Designing a minibinder against a LysR-type helix-turn-helix domain

How do you cover a greasy surface that has charges scattered through it? This site, on an HTH lysR-type domain-containing protein from Pseudomonadota, is mostly helical and mixes leucines, methionines and aromatic rings with arginine, lysine and glutamate. A binder has to bury the first group without stranding the second. All structures and binding effects here come from a computer model and its scoring of the interface, not from experiment.

The target: MLDNLRGMAVFASVVGHGSFSGSARELGITTSAVSQQIRSLENELGVVLLHRSTRKLSLTEAGESFYESAKMWSARLSKVESKLINCVMS

The starting 92-residue binder: SEEEELAKEIRELYSDAFSIIAKHSKSRSSEEEKASAEAVLEILEQLTAEQLISPNIPNILLAIVKAFKSGGSPEEIEELFLEFLALIKEAN

Predicted starting complex, target first:
Amino acid sequence: MLDNLRGMAVFASVVGHGSFSGSARELGITTSAVSQQIRSLENELGVVLLHRSTRKLSLTEAGESFYESAKMWSARLSKVESKLINCVMS
Amino acid sequence: SEEEELAKEIRELYSDAFSIIAKHSKSRSSEEEKASAEAVLEILEQLTAEQLISPNIPNILLAIVKAFKSGGSPEEIEELFLEFLALIKEAN
């Protein structure tokens, strides 16, 4: 279950950057790790979120729907992160 | 208070994430997956505003959020939640 939350955050990053490599640089992990986490998320959901056969990043219909939720959730995750940082920095 | 609002936001963050996953899944959730999500939410229900004042619990929660955003293994994230639970029990 917690793997899916991580996968959701990574998916939002990939779509937001428009590339696996852009997301990997932001997250501080390898492009291979980003791809693996997206594939793991797709397997757990039982759906394909990204078209694999295109040079340009392209979302499936399921991917577009999931991204709308994942984007909002990822923004909330970052807001919570900032508030927790403030608590720690006292 | 700001701490009460933050505690609520943290609980909603995880609850909403599990709901998003369930809504978009074409796979049936296993009883193990449901039990795991319920366990996480039960731990988060024990979070109080007072516990957010000292840095111990905010530090562990921050580590968990960072692990979601980058590189953390599923095992690492689970260990962090177990430490969060231990700190919650100790604070009571």

Mutations always refer to the binder, and each mutant is made from and compared with the running best, initially this starting design.

What does H24A+S25M+S27G+K66Q do? H24 hydrogen-bonds to target S65 and rests on F66, both serines hydrogen-bond to the backbone of target L45, and K66 grazes target E81. The mutant is predicted to weaken binding sharply. The model cannot place it reliably, so the lost polar anchors are only suspects.

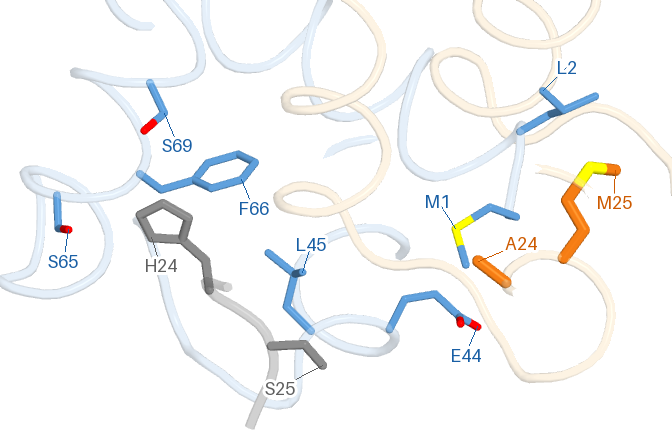
H24A and S25M overlaid on the earlier pose near target L45, S65 and F66, with old side chains gray, new ones orange and target residues blue. Throughout, dashed lines are the polar contacts of just the one model drawn; the discussion ignores those that don't recur across predictions.

How about L61F+F68E+I77V? L61 lies against target L84, F68 against L2, L5 and R6, and I77 against L2 and R6. The result is far inferior by the score, with no dependable pose. Putting a charge among leucines at position 68 is a plausible cost.

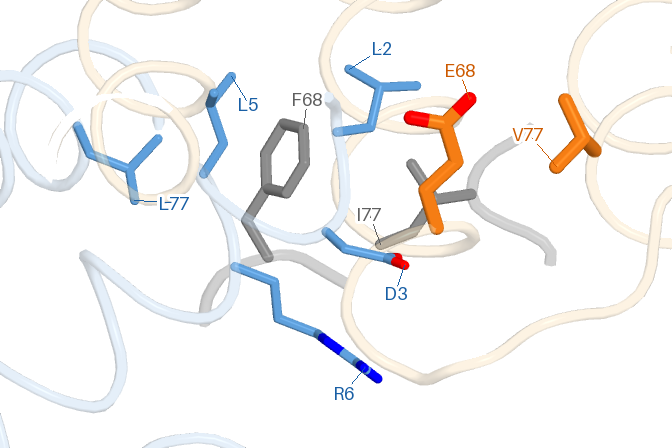
F68E and I77V overlaid on the earlier pose near target L2, L5 and R6.

Where does H24A+S70K+G72R lead? Besides changing H24, it replaces S70, which brushes target L27, and G72, whose backbone bonds to target R6. It is predicted to diminish binding greatly. A24 touches target L45 and F66 but cannot bond to S65, R72 lacks the bond to R6, and binder E9 loses its salt bridge to target K83. These losses may add up.

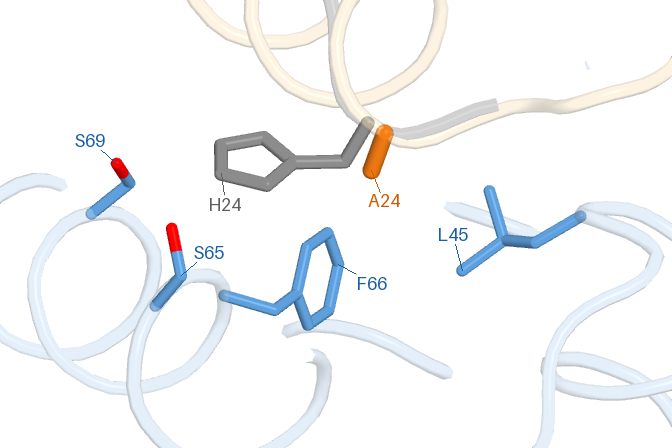
H24A beside target L45, S65, F66 and S69.

What follows from S27H+E33L+L62I+P74D? S27 pairs backbones with target L45, E33 touches M1 near the like-charged E44, L62 meets E81, L84 and I85, and P74 rests on D3 and R6. The mutant is inferior by the score. H27 bonds to the backbone of target N43 instead, L33 finds no lasting partner, and I62 misses E81. D74 forms a salt bridge with target R6 but sits near D3, whose repulsion may offset it.

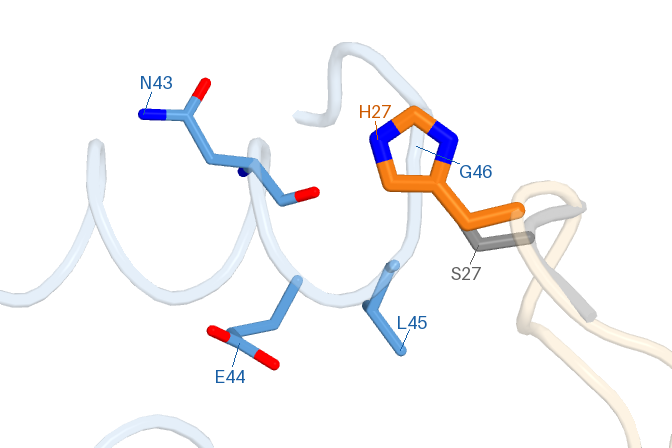
S27H beside target N43, E44, L45 and G46.

What would L13Y+V40Y+L61Q+F81Y do? L13 nestles among the target's W73, R76, L77 and V80, V40 and F81 touch its L2, and L61 its L84. Binding is predicted to weaken greatly, and no trustworthy pose emerges. Added bulk and polar groups may suit these greasy contacts poorly.

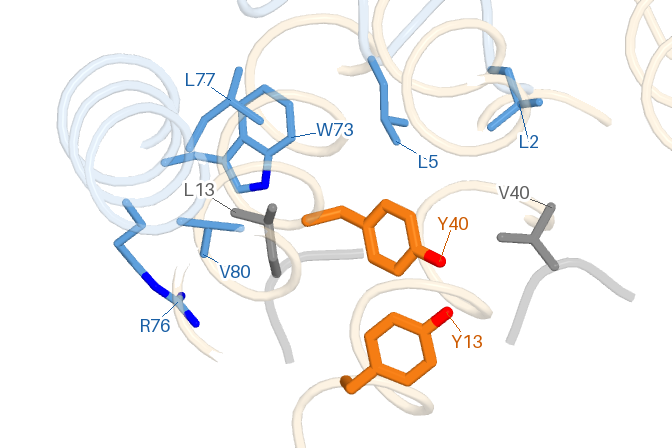
L13Y and V40Y overlaid on the earlier pose near target L2, W73 and L77.

And Y14M+I20N+P58M+N59L? Y14 touches target L5, I20 sits among M8, F66, S69 and W73, and P58 and N59 meet C87 and V88. This mutant is much inferior by the score and has no reliable placement. Asparagine is probably a poor substitute for isoleucine in such nonpolar surroundings.

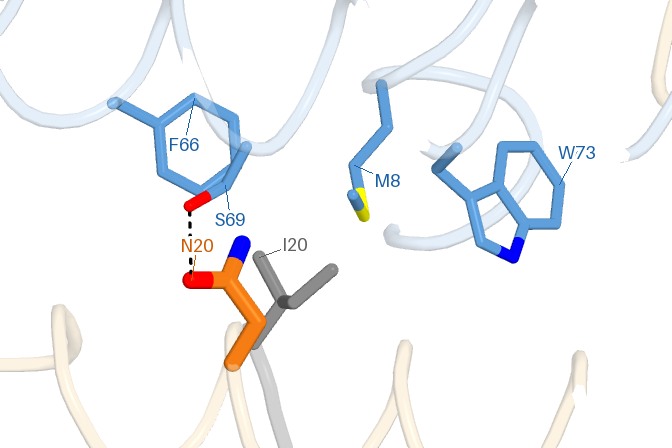
I20N with target M8, F66, S69 and W73.

What comes of I21M+P58L+I77V? I21 contacts target N4, L45 and F66, P58 contacts C87, and I77 contacts L2 and R6. A large weakening of binding is predicted. M21 reaches further, to target M8, L41 and E44, and V77 keeps its partners, but L58 makes only glancing contact and binder F18 leaves target L5. Touching more residues need not mean fitting better.

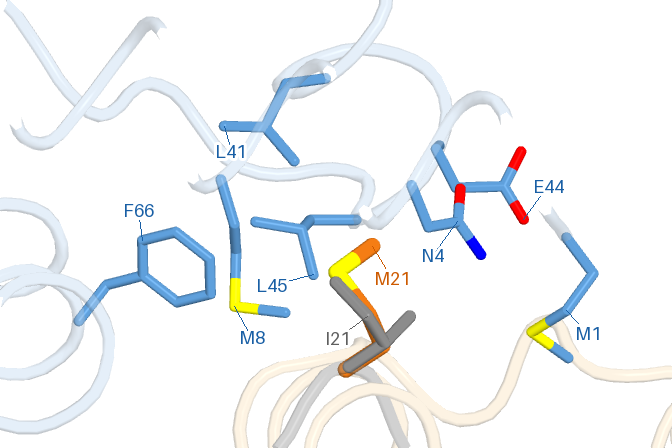
I21M among target N4, M8, L41, L45 and F66.

How does L13W+E33Q+L61V fare? L13 sits by target W73 and V80, E33 on M1, and L61 on L84. It is far inferior by the score. W13 loses V80 and Q33 loses M1, while binder F18 and F68 slip off target L5 and L2. New salt bridges form elsewhere, but the large ring may disturb packing that matters more.

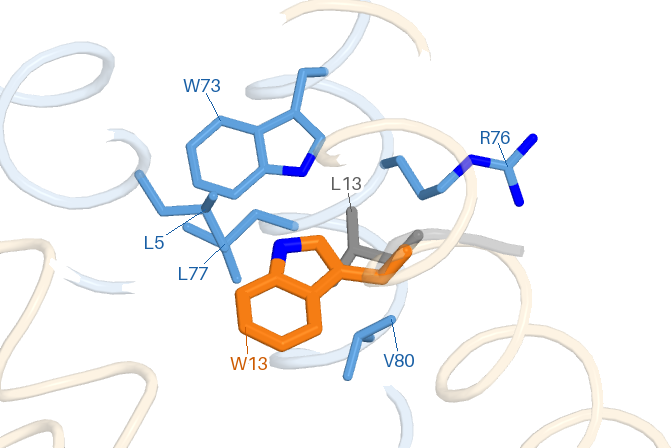
L13W beside target W73, R76, L77 and V80.

What happens with E12Q+F68D+K69N? E12 skims target R76, F68 covers L2, L5 and R6, and K69 touches L77, hydrogen-bonds to S78 and forms a salt bridge with E81. The mutant is predicted to diminish binding severely, and its pose is uncertain. Giving up both an aromatic cover and a charge pair is a likely explanation.

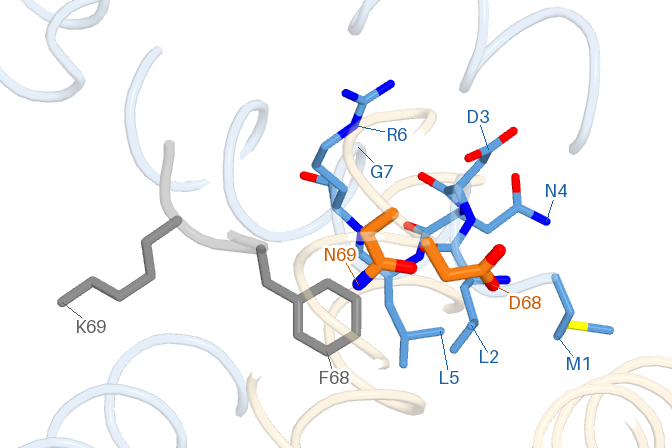
F68D and K69N overlaid on the earlier pose, with target L2, D3, L5 and R6.

What about A17G+S36E+K66Q? A17 presses on target L5 and W73, while S36 and K66 only brush M1 and E81. This mutant is predicted to boost binding and becomes the running best. E36 hydrogen-bonds to the backbone of target M1, and Q66 to E81. G17 makes little contact, yet binder Y14, I21 and F68 gain target L2, M8 and L77, although H24 loses its bond to S65. Removing a methyl group may let the helix settle closer, but the new hydrogen bonds could equally be responsible.

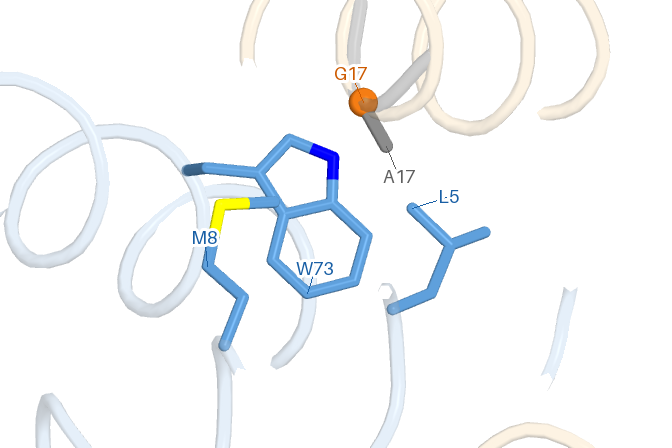
A17G beside target L5, M8 and W73.

With those mutations kept, what does L6M+Y14E+I21L do? Binder L6 touches target K83, Y14 touches L2 and L5, and I21 touches N4, M8, L45 and F66. It is markedly inferior by the score, and the model settles on no convincing pose. A carboxylate facing two leucines may be costly, as may reshaping position 21.

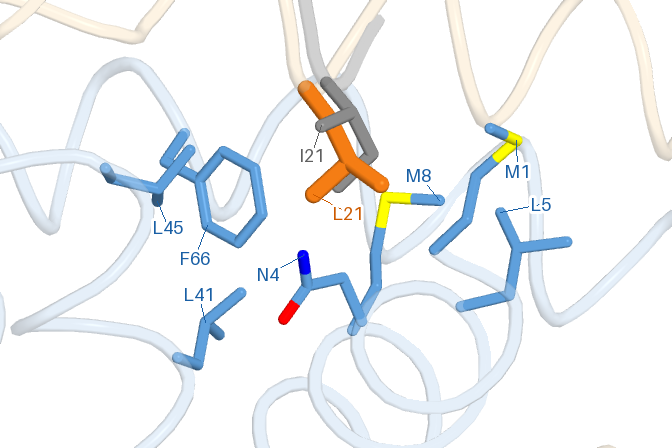
I21L with target N4, M8, L45 and F66.

How does L13F+G17A+L52H compare? L13 lies by target W73, G17 sits lightly over L5, M8 and W73, and L52 grazes C87. It is predicted to weaken binding considerably. F13 keeps the leucine's partners, H52 has no steady one, and A17 again presses on target L5 and W73. Binder Y14 and I21 lose their recently gained contacts with target L2 and M8, which suggests, without proving, that extra bulk holds the helix away.

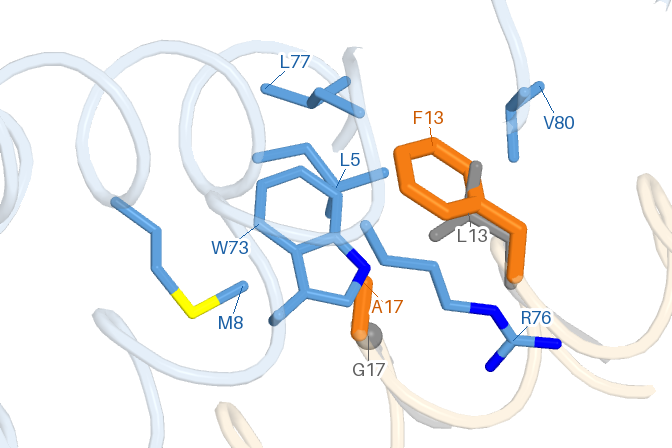
L13F and G17A near target L5, M8, W73 and V80.

What of S25M+S70K+G72R+S73P? S25 touches target L45 and bonds to its backbone, S70 skims L27 and I29, G72 bonds through its backbone to R6, and S73 grazes R6. Superior by the score, this mutant becomes the running best. M25 rests on L45 without the hydrogen bond, K70 packs against L27, and R72 keeps the backbone bond. P73 hardly touches the target but may stiffen the loop. The other three mutations all appeared in earlier, much poorer mutants, so their value seems to depend on their company.

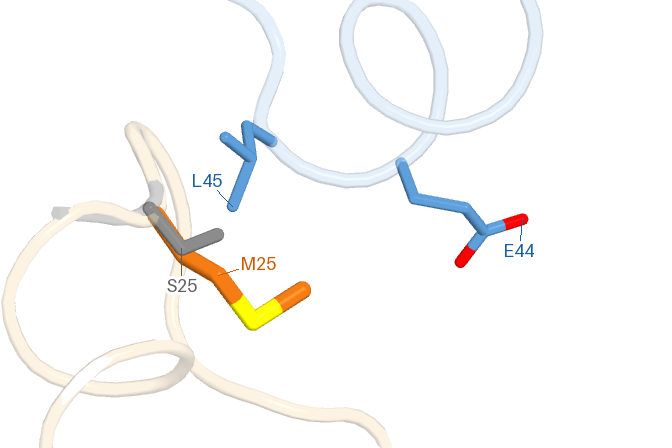
S25M beside target E44 and L45.

Starting from there, what does Y14L+H24F+K69D do? Y14 touches target L5, H24 touches F66, and K69 engages L77, S78 and E81. Predicted binding is greatly diminished. F24 spreads onto target L45 and S65, but L14 scarcely reaches L5, and D69 places a negative charge near E81. Turning attraction into repulsion probably hurts.

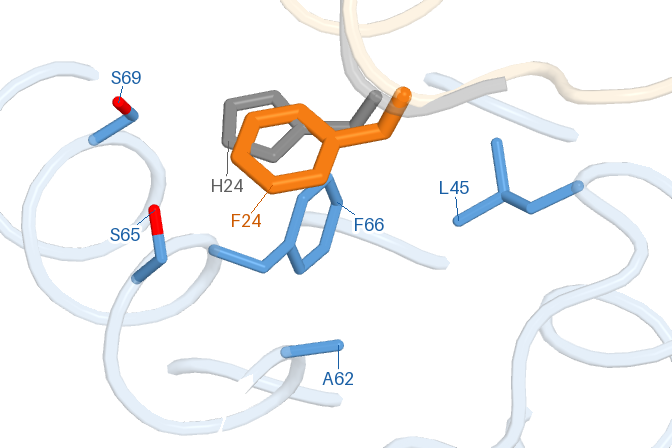
H24F beside target L45, S65 and F66.

What is the effect of L13E+F18Y+Q66M+R72Q? L13 sits by target W73, F18 covers M1, L2 and L5, Q66 hydrogen-bonds to E81, and R72's backbone bonds to R6. The mutant is far inferior by the score, with no credible pose. Even with target R76 nearby, position 13 may be too nonpolar a site for glutamate.

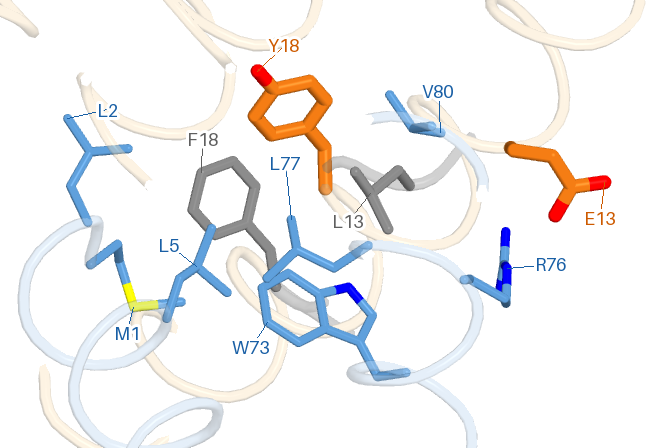
L13E and F18Y overlaid on the earlier pose near target M1, L5, W73 and R76.

How about E36W+G71Q+P74R+I77Q? E36 bonds to the backbone of target M1 and L2, G71's backbone bonds to Q37, P74 skims D3 and R6, and I77 touches R6. Binding is predicted to weaken substantially. W36 touches L2 without the hydrogen bonds, Q71 shifts to R6, V10 and I29, R74 meets D3, and Q77 stays on R6. The new packing apparently fails to replace the lost bonds and binder V40's lost contact with target L2.

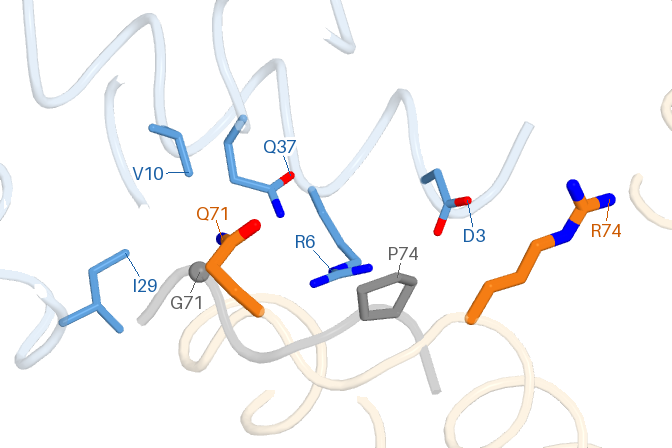
G71Q and P74R near target D3, R6, V10, I29 and Q37.

Where does K70V+G71V+F81L land? K70 rests on target L27, G71 bonds to Q37, and F81 touches L2. It proves much inferior by the score. L81 keeps L2, but V70 makes only faint contact and V71 touches Q37 without bonding. Binder E36 and K69 also lose hydrogen bonds to target M1 and S78. The loop may need a backbone shape that glycine adopts easily.

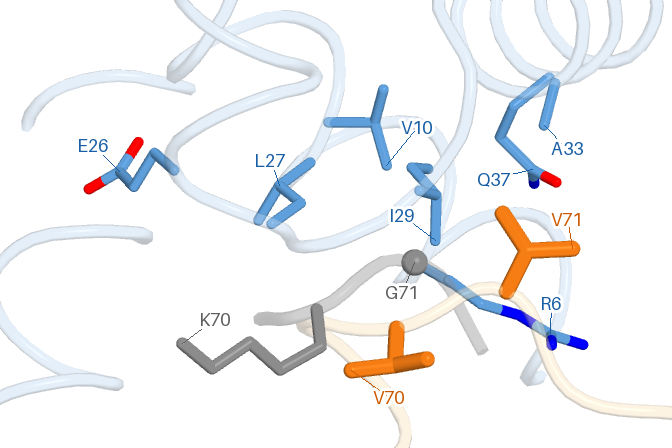
G71V and K70V near target L27, I29 and Q37.

What does H24A+S27G+F68V bring? H24 touches target F66, S27 now has no stable partner, and F68 spans L2, L5, R6 and L77. A steep fall in binding is predicted, with no dependable pose. Valine probably cannot cover what the ring did, though H24A has also accompanied large losses before.

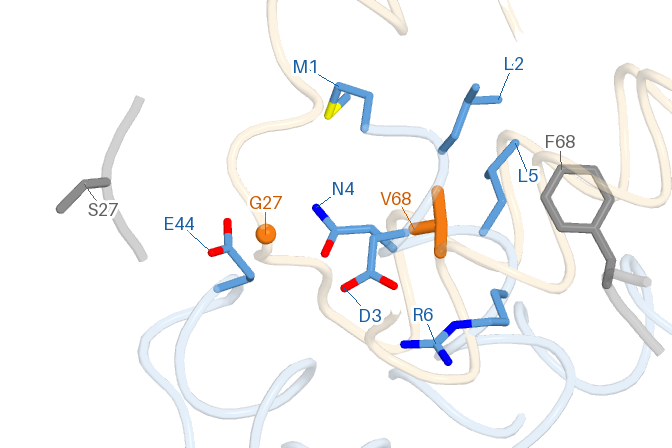
F68V and S27G overlaid on the earlier pose near target L2, L5, R6 and E44.

The overall best carries A17G+S25M+S36E+K66Q+S70K+G72R+S73P. It is superior to the start by the score, and its interface is modelled with confidence.

Its sequence: SEEEELAKEIRELYSDGFSIIAKHMKSRSSEEEKAEAEAVLEILEQLTAEQLISPNIPNILLAIVQAFKKGRPPEEIEELFLEFLALIKEAN

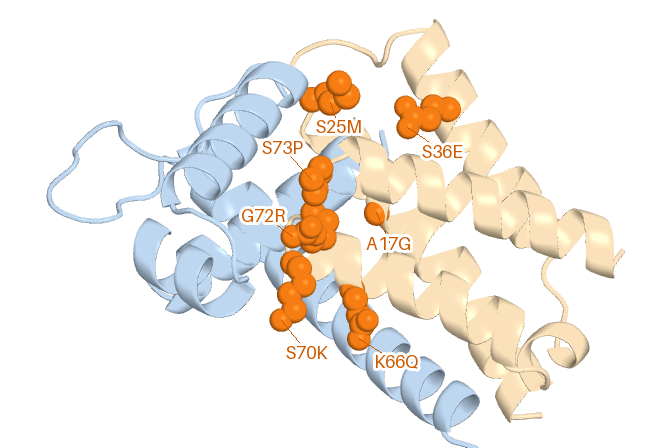
The final complex, with the target pale blue, the binder pale orange and side chains that differ from the start as orange spheres.

So what does this target want? Every mutant combined several mutations, so the lessons for single positions are inferences. The predictions favor a well-fitted nonpolar center: binder L13 against target W73, L77 and V80, I20 and I21 against M8 and F66, the rings of Y14, F18, F68 and F81 over the patch formed by L2 and L5, and L61 and L62 on L84. They also favor glycine at binder positions 17 and 71, and histidine at 24.

Around that center, the predictions favor matched polar partners: binder E9 with target K83, D16 with R76, K69 and Q66 with E81, and E36 with the backbone of M1 and L2. They count against acids at binder positions 13, 14, 68 and 69, aromatic bulk at 13, a small side chain at 68, and new contacts gained at the expense of the existing fit.